The target is a VOC family virulence protein from Sulfobacillus.

Target sequence: MTPKNVDHLVLEVRDMEKSLAFYCGLLGLPAERLDLFQQGQAPFVSVRAGTTLVDLFPSDNPSAGPPHFCVEFSDPIEEIIAALKAHGIDPGKPKPRFGARGTGLSVYVYDPDGHQVEIRTYHA

Starting binder, a nanobody numbered sequentially along its chain: QVQLVESGGGLVQAEGSLRLSCLVSGDTFRLALVGWYRQAPGKQREFVARITTSRYIYYADSVRGRFTISKDNSKKTLYLQMGSLQPEDTAVYYCRLIYYDDYWGQGTQVTVSS

Backbone model:
């Protein structure tokens, strides 16, 4: 068997509007299937990070997701921190972390349901 | 693998009531969009009722006020309480579950006599 990519992740969310404000509004991940979801014809909304989807399923009692997951950004770390602070999130100091393309800089934030999201850049 | 098994159909007199059940195997039930459809002889399958993952409920106009859809996540069961039944409600009733795939049950016959 020949693996290619992580195709998608699944998160359960209590409030779709708050989750979309975080993933789409703050993090810039485009939503997919949103119209179908709003029409009551799809069970979830996806938000896209490159070739990977994060699937957001409504749930009154969300299960624990992964301990964290990481999204790569092309922006310099200073611009990432500024954007987070503009939305009222102080991510702290960036840390060097081993990742899929070697060592990059990371900060960690939490979505509305407490899912930890690592925000990573390899931009010097 | 998801399997849907309907039960509770049968013969009932007009103005009577029936409760349909749909038992769903697997772990997807609480994260799925679930509903009921029906198909009368010689007609196309039509929408009856649906519960979204956000808990909104939709009914076809022809059944609004007479039918009640509900679900029990702990029992992985979808229900349709049918009241004030009329001969026009005679059909095979199908349970539907939408997750990543679209799943249908085998159907249960409801026959309403005058």
């Amino acid at each position: 068997m020949t693996p290619k990519n992580v195709d998608h992740l699944v998160l359960e969310v209590r409030d779709m509007e708050k989750s979309l404000a975080f993933y789409c509004g703050l993090l810039g991940l485009p939503a997919e299937r949103l119209d179908l979801f709003q029409q009551g014809q799809a069970p979830f909304v996806s938000v896209r990070a490159g070739t990977t989807l994060v699937d957001l399923f409504p749930s009154d009692n969300p299960s624990a997701g992964p301990p964290h997951f990481c999204v790569e950004f092309s922006d310099p770390i200073e611009e990432i921190i500024a954007a987070l602070k503009a939305h009222g999130i102080d991510p702290g100091k960036p840390k060097p972390r081993f990742g899929a393309r070697g060592t990059g800089l990371s900060v960690y934030v939490y979505d509305p349901d407490g899912h930890q999201v690592e925000i990573r850049t390899y931009h010097a | 693998q998801v399997q849907l098994v309907e039960s509770g159909g049968g013969l009932v007199q007009a103005e009577g009531s029936l409760r349909l059940s749909c038992l769903v195997s697997g772990d997807t039930f609480r994260l799925a969009l679930v509903g009921w459809y029906r198909q009368a002889p010689g007609k196309q399958r039509e929408f009856v009722a649906r519960i979204t993952t956000s808990r909104y409920i939709y009914y076809a106009d022809s059944v609004r006020g007479r039918f009640t859809i509900s679900k029990d996540n702990s029992k992985k069961t979808l229900y349709l309480q049918m009241g004030s039944l009329q001969p026009e409600d005679t059909a095979v009733y199908y349970c539907r579950l939408i997750y990543y795939d679209d799943y249908w049950g085998q159907g249960t016959q409801v026959t309403v006599s005058s």

Nothing here is measured in a lab: the structures and outcomes are all computed predictions.

Are the binder substitutions Tyr58Lys and Ile98Leu neutral for predicted binding?

Result: Yes, about neutral, so the starting design remains the baseline. In CDR2, Lys58 gives up the tyrosine's packing against the target's Gly40. In CDR3, Leu98 keeps the contact with the target's Pro43 and adds Gln41. The binder shifts, and its Arg50 trades a hydrogen bond to the Gly40 backbone for simple packing. Gains and losses may cancel.

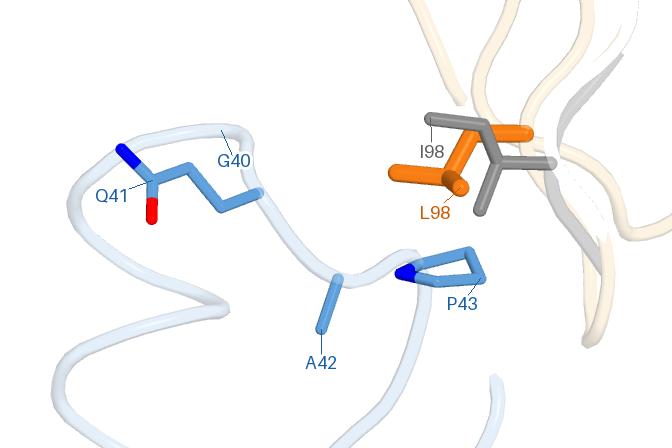
Ile98Leu near target Gln41 and Pro43, with the old side chain gray, the new one orange and target residues blue. In every panel, a dashed line is a polar contact in that particular model; the text follows the consensus of the predictions, so the two can differ.

Is the Arg50Ile, Tyr58Phe variant predicted to hold the target more tightly?

Result: Seemingly not; its grip loosens greatly, and no reliable pose emerges. Both CDR2 residues meet the target's Gly40 in the baseline, Arg50 by a backbone hydrogen bond and Tyr58 by packing. Neither new side chain can donate a hydrogen bond, which may matter beside an exposed loop backbone.

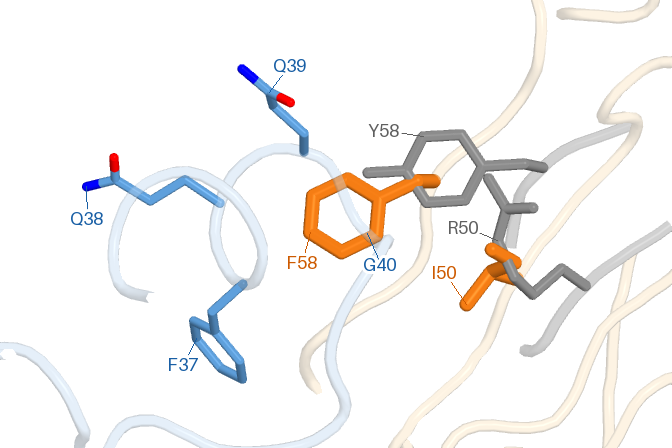
Tyr58Phe and Arg50Ile beside the target's Phe37 to Gly40.

Estimate whether Thr53Ser with Tyr100Lys improves, impairs or maintains binding.

Result: Likely impairs it severely, leaving the binder's placement uncertain. Thr53 in CDR2 touches the target's Pro43 and Pro58 and hydrogen-bonds to the Pro43 backbone. Tyr100 in CDR3 lies against the target's Phe44 and Phe57 and bonds to Asp55. Serine retains a hydroxyl, whereas lysine puts a flexible, charged chain in place of a ring, making it the likelier culprit.

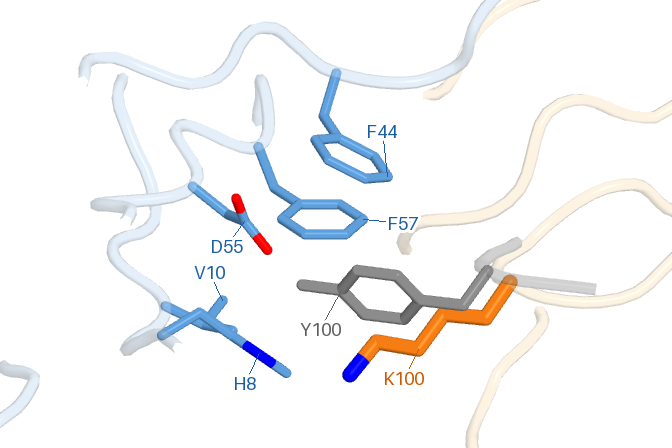
Tyr100Lys near the target's Phe44, Asp55 and Phe57.

Do Leu33Asp, Arg50Ser and Thr53Leu reduce the binder's predicted affinity?

Result: Yes, sharply, and no dependable complex is modelled. Leu33 in CDR1 covers the target's Gln41, Ala42 and Pro43, a mostly nonpolar contact where aspartate's charge would be costly to bury. The other substitutions remove the side chains that bond to the target's backbone at Gly40 and Pro43, so the blame cannot be assigned.

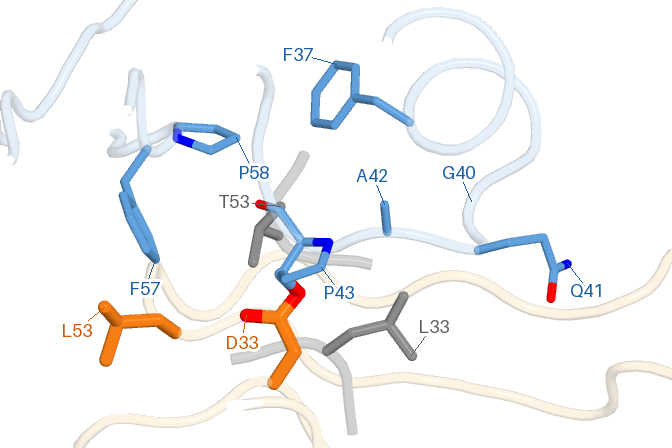
Leu33Asp and Thr53Leu near the target's Gln41, Ala42, Pro43 and Pro58.

True or false: Leu33Pro with Tyr100Phe would boost predicted affinity.

Result: False; it is expected to fall steeply, with no trustworthy pose. Proline has less reach than leucine toward the target's Gln41 to Pro43 and constrains the binder's backbone. Phe100 keeps a ring but lacks the hydroxyl that bonds to the target's Asp55. Either could contribute.

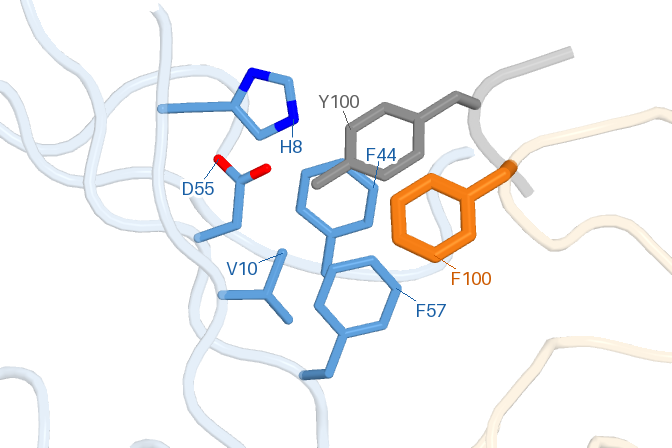
Tyr100Phe beside the target's Phe44, Asp55 and Phe57.

Is Arg55Gly with Tyr99Ser a neutral change for modelled binding?

Result: No, it is strongly detrimental, and the pose becomes unreliable. Glycine removes the CDR2 salt bridge from Arg55 to the target's Asp60. In CDR3, serine offers little nonpolar surface to replace Tyr99 against the target's Phe57. Two separate parts of the interface probably weaken at once.

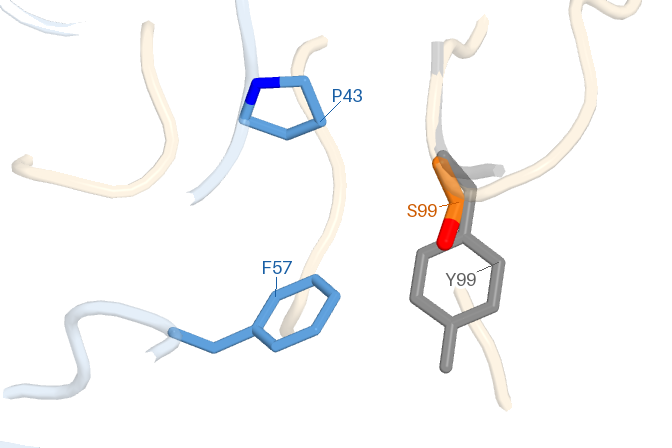
Tyr99Ser near the target's Pro43 and Phe57.

Does the Tyr99Met, Tyr100Ser variant grip more tightly in the prediction?

Result: Seemingly not; its hold is far weaker, with no clear placement on the target. Both tyrosines rest on the target's Phe57. Methionine could still supply nonpolar contact, but Ser100 is probably too short and polar to cover Phe44 and Phe57 as the ring does.

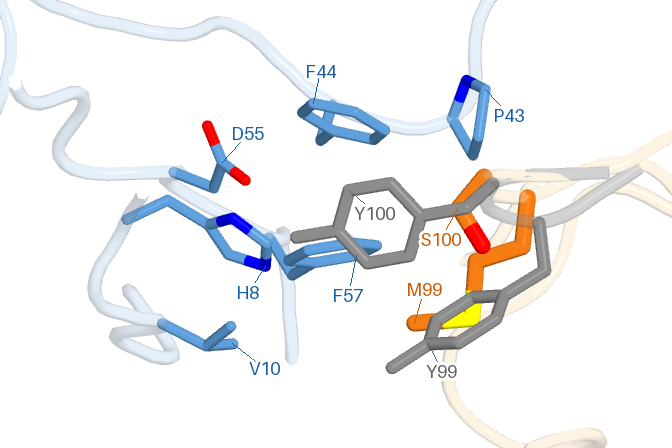
Tyr100Ser and Tyr99Met, overlaid on the baseline's pose, near the target's Phe44, Asp55 and Phe57.

Estimate whether Leu33Phe with Tyr99Phe strengthens, weakens or preserves binding.

Result: Likely weakens it greatly, and no credible pose is found. Phe99 retains the ring that meets the target's Phe57, though it loses a hydroxyl. Phe33 is bulkier and stiffer than leucine and may crowd the target's Gln41 to Pro43. Staying hydrophobic is apparently not enough.

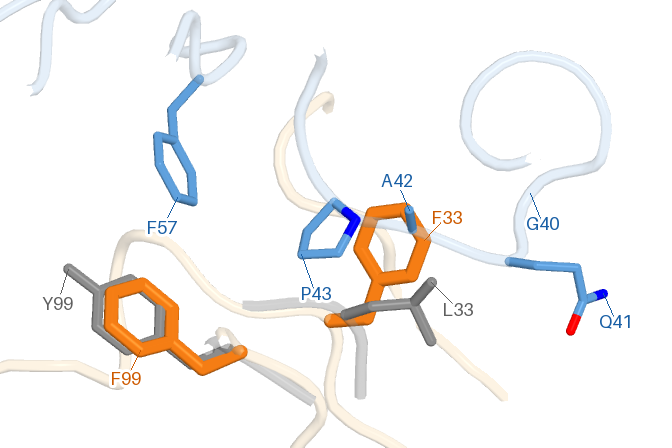
Leu33Phe and Tyr99Phe near the target's Gln41, Ala42, Pro43 and Phe57.

Do Tyr58Leu and Ile98Met reduce predicted affinity?

Result: No, they raise it, and this variant becomes the baseline. Leu58 only grazes the target's Gln39, and Met98 only brushes Gln41 and Pro43, so their own contacts hardly explain the gain. A resettling of CDR2 may be responsible. The binder's Arg50 adds a bond to the target's Gln39 backbone, Thr52 leaves Gly40, and Thr53 leaves Pro43 while gaining Ser59 and Asp60.

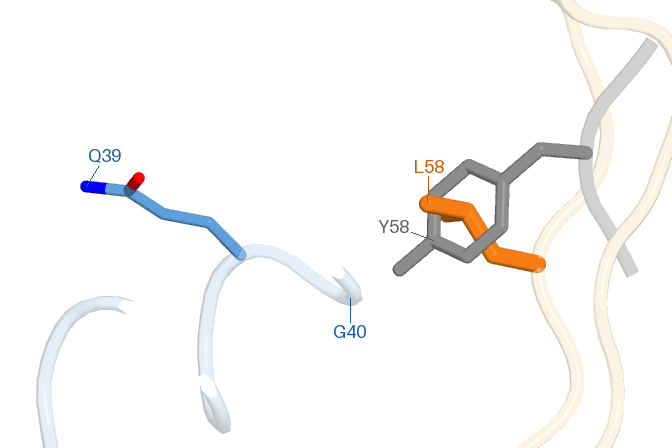
Tyr58Leu beside the target's Gln39 and Gly40.

True or false: Ser54Arg, Arg55Tyr and Tyr100His together would boost computed affinity.

Result: False; the predicted drop is large, and the pose is in doubt. Ser54 in CDR2 sits lightly against the target's Asp60, which could in principle attract an arginine. But tyrosine cannot replace the salt bridge that Arg55 now makes with the target's Asp15, and His100 offers a smaller, more polar ring to Phe44 and Phe57.

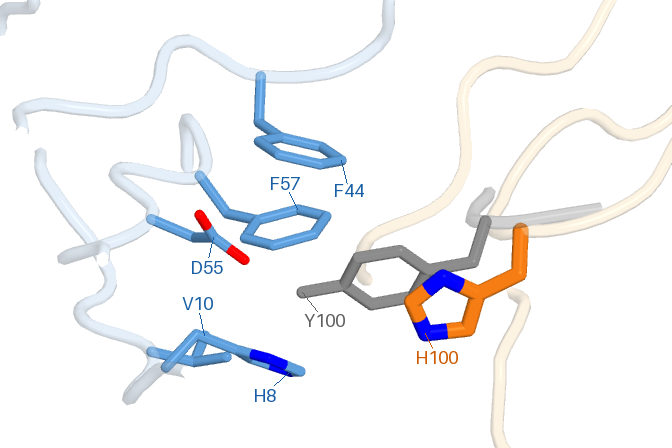
Tyr100His near the target's Phe44, Asp55 and Phe57.

Are Leu33Tyr, Arg55His and Tyr56Arg neutral as far as predicted binding goes?

Result: No, they are very detrimental, and no convincing complex forms. Tyr56 in CDR2 packs against the target's Phe37 and Pro58 and bonds to the Met16 backbone, a setting that probably suits a ring better than a charge. His55, shorter and mostly uncharged, is a poor partner for the target's Asp15, while Tyr33 again brings bulk beside Gln41 to Pro43.

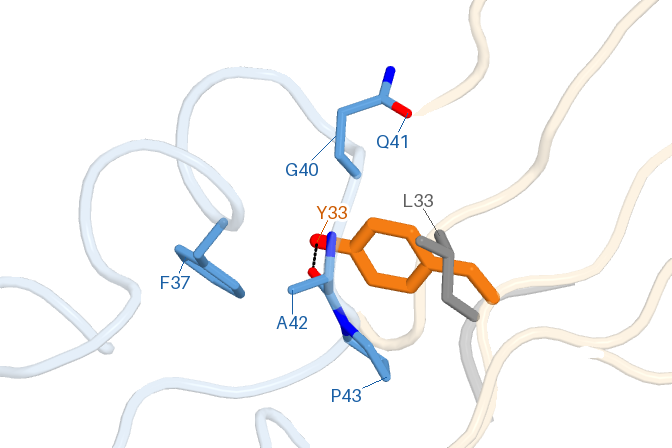
Leu33Tyr beside the target's Gly40 to Pro43.

Is the Ser54Thr, Leu58Phe variant expected to hold on more tightly?

Result: Seemingly not; its grip loosens drastically, with no dependable pose. Ser54 and Leu58 make only glancing contact with the target's Asp60 and Gln39, respectively, so lost contacts do not explain this. Threonine's extra methyl may disturb CDR2. Size alone at position 58 is an unlikely cause, since the starting design accommodates tyrosine there.

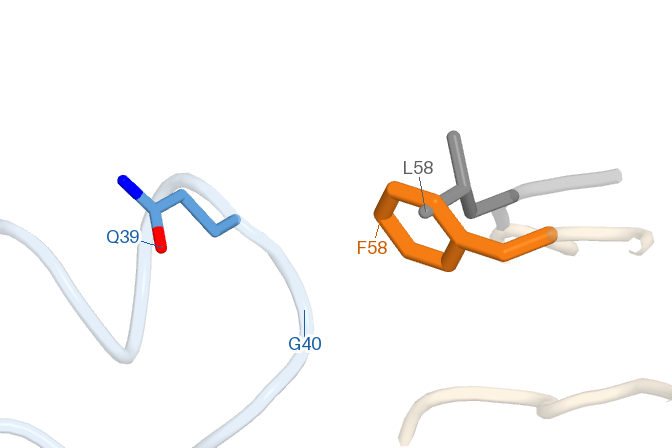
Leu58Phe near the target's Gln39 and Gly40.

Estimate whether Leu31Tyr with Thr52Leu improves, impairs or maintains binding.

Result: Likely impairs it, despite new contacts. Tyr31 in CDR1 keeps leucine's packing on the target's Glu12 and Phe57 and adds a hydrogen bond to Glu12. Leu52 presses against the target's Phe37, Pro43 and Pro58, where threonine only skims the prolines. However, the binder's Leu33 loses Ala42, Arg50 loses its Gly40 bond and Thr53 loses Asp60, suggesting that the larger side chains displace their neighbors.

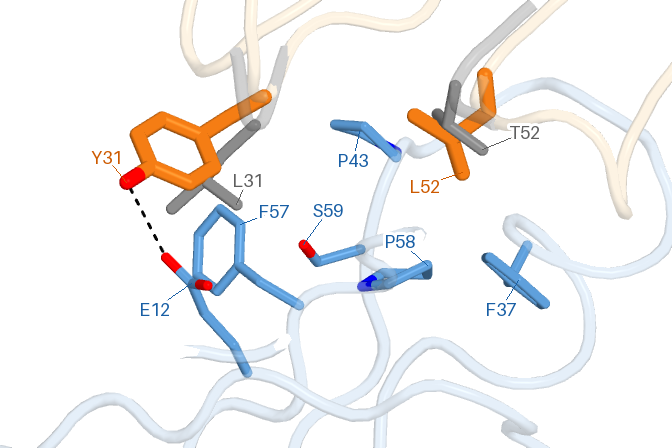
Leu31Tyr and Thr52Leu near the target's Glu12, Phe37, Pro43, Phe57 and Pro58.

Do Arg50Leu, Met98Ser and Tyr100Phe lower modelled affinity?

Result: Yes, by a wide margin, and the binder cannot be placed reliably. Leu50 cannot reproduce arginine's bonds to the target's Gln39 and Gly40 backbone, Ser98 has less reach toward Pro43, and Phe100 cannot bond to Asp55. This second failure involving Phe100 casts suspicion on it without isolating it.

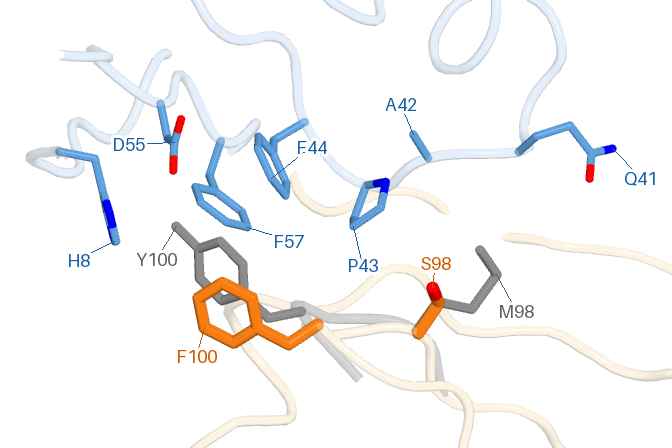
Tyr100Phe and Met98Ser, overlaid on the baseline's pose, near the target's Pro43, Phe44, Asp55 and Phe57.

True or false: Thr52Val with Thr53Ser would boost predicted affinity.

Result: True, it goes up, and this variant becomes the baseline. Valine is shaped like threonine but wholly nonpolar, and it turns a light touch on the target's Pro58 into real packing. Ser53 keeps the target's Pro58 and Ser59 but releases Asp60, which gains a hydrogen bond from the backbone of the binder's Ser54. The smaller residue may let the loop settle closer.

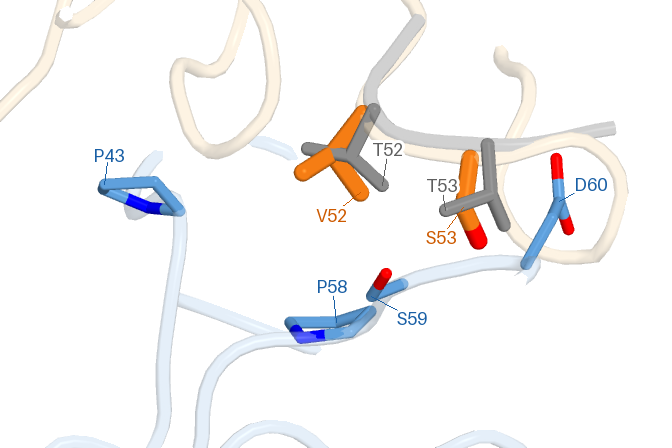
Thr53Ser and Thr52Val beside the target's Pro58, Ser59 and Asp60.

Is the combination of Ser53Thr, Leu58His and Tyr99Phe predicted to be neutral?

Result: No, it is detrimental. Thr53 regains the target's Asp60, His58 just reaches Gln38 and Gly40, and Phe99 still lies on Phe57. The binder's Tyr56 loses its packing on the target's Met16. These small changes explain little, though the result fits a preference for serine at 53.

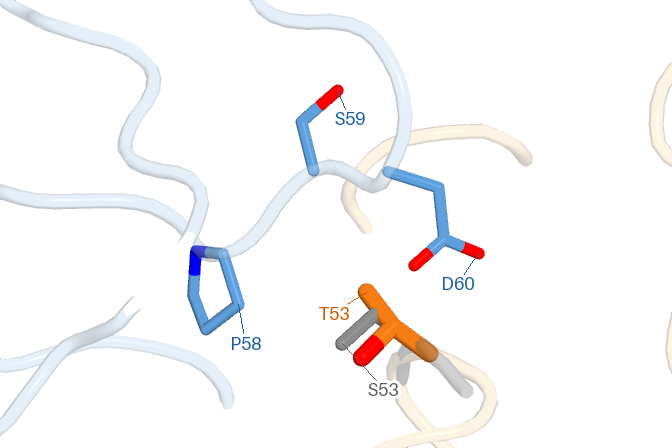
Ser53Thr beside the target's Pro58, Ser59 and Asp60.

Does the Ser53Val, Tyr99Phe variant hold the modelled target more tightly?

Result: Seemingly not; its grip is much looser. Phe99 keeps the target's Phe57, and Val53 touches Pro58, Ser59 and Asp60. Yet the binder's Ser54 loses its backbone bond to Asp60, and Arg55 stops packing on the target's Asp15. The previous variant also carries Phe99 and suffers less, hinting that a branched side chain without a hydroxyl suits position 53 poorly, although the two also differ at 58.

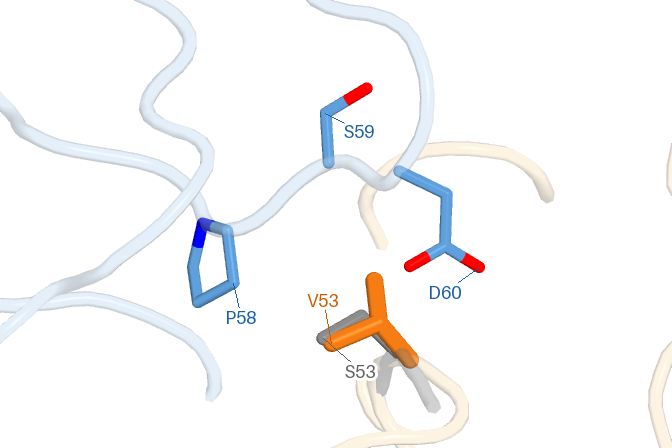
Ser53Val near the target's Pro58, Ser59 and Asp60.

Estimate whether Arg50Gly, Leu58Tyr and Tyr99Leu together improve, impair or maintain binding.

Result: Likely improve it, and this variant becomes the baseline. Gly50 gives up arginine's contacts with the target's Gly40, but Tyr58 packs on Gln39 and Gly40 and bonds to the Phe37 backbone, perhaps using the vacated space. Leu99 reaches the target's Pro43 and Phe44 as well as Phe57, and the binder's Met98 firms up against Pro43. Tyr100 loses its bond to the target's Asp55, so neither that bond nor Arg50 appears essential, though no single substitution can take the credit.

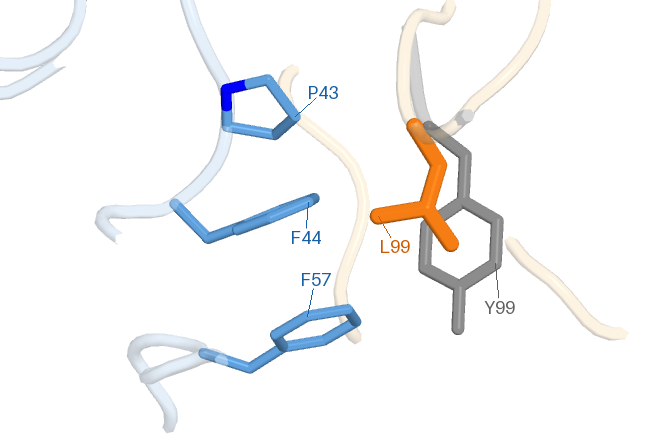
Tyr99Leu near the target's Pro43, Phe44 and Phe57.

Do Leu33Val and Leu99His reduce predicted affinity?

Result: Yes, they reduce it, and the baseline stands. The shorter Val33 keeps the target's Pro43 but loses Gln41 and Ala42. The more polar His99 loses Phe44 and only grazes Pro43 and Phe57. The binder's Met98 also slips off Pro43, and Arg55 off the target's Arg14. Thinner nonpolar coverage around Pro43 is a plausible cause.

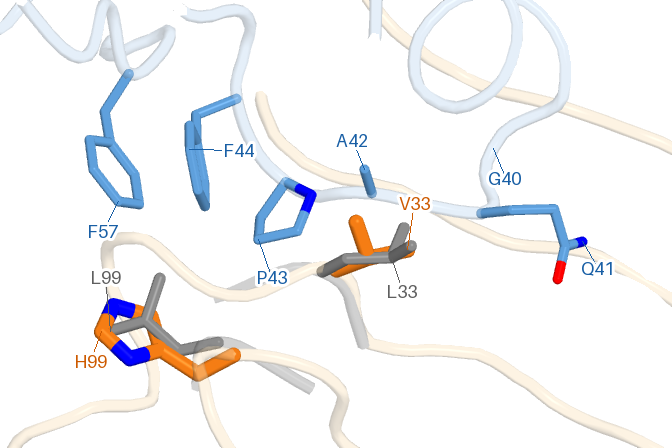
Leu33Val and Leu99His near the target's Gln41 to Phe44 and Phe57.

The best design overall is therefore the Arg50Gly, Leu58Tyr, Tyr99Leu variant, which has a confidently modelled interface and is predicted to bind far better than the start. It differs from the start by Arg50Gly, Thr52Val, Thr53Ser, Ile98Met and Tyr99Leu, with position 58 back to tyrosine.

Final sequence: QVQLVESGGGLVQAEGSLRLSCLVSGDTFRLALVGWYRQAPGKQREFVAGIVSSRYIYYADSVRGRFTISKDNSKKTLYLQMGSLQPEDTAVYYCRLMLYDDYWGQGTQVTVSS

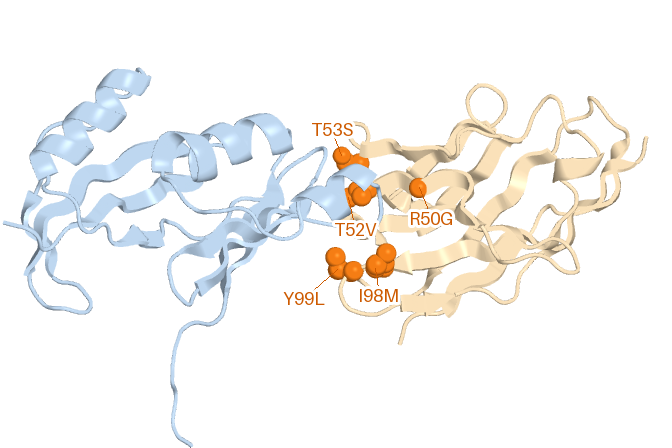
The whole final complex, with the target pale blue, the binder pale orange and side chains that differ from the start as orange spheres.

The predictions favor a binder that covers the target's Pro43, Phe44, Phe57 and Pro58 with closely fitting, largely nonpolar side chains. Leu33 and Met98 meet Pro43, Leu99 spans Pro43 and both phenylalanines, Leu31 and Tyr100 rest on Phe57, and Val52 meets Pro58. Small hydroxyl-bearing residues are favored beside the target's Pro58 to Asp60, where Ser53 packs and Ser54 hydrogen-bonds to Asp60.

Around this core, the favored design pairs Arg30 with the target's Glu12 and Arg55 with Asp15. Its tyrosines both pack and bond: Tyr56 lies on the target's Phe37 and Pro58 while bonding to Glu17 and the Met16 backbone, and Tyr58, accompanied by Gly50, bonds to the Phe37 backbone.

The predictions argue against replacing the binder's Leu33, Arg55 or Tyr100, since every variant that does so fares worse. They also disfavor extra bulk at 31 and 52, valine at 53, phenylalanine at 58 or 99, and serine or histidine at 99. Because every substitution comes with others, these preferences are inferences, but together they favor a snug fit over simply adding contacts.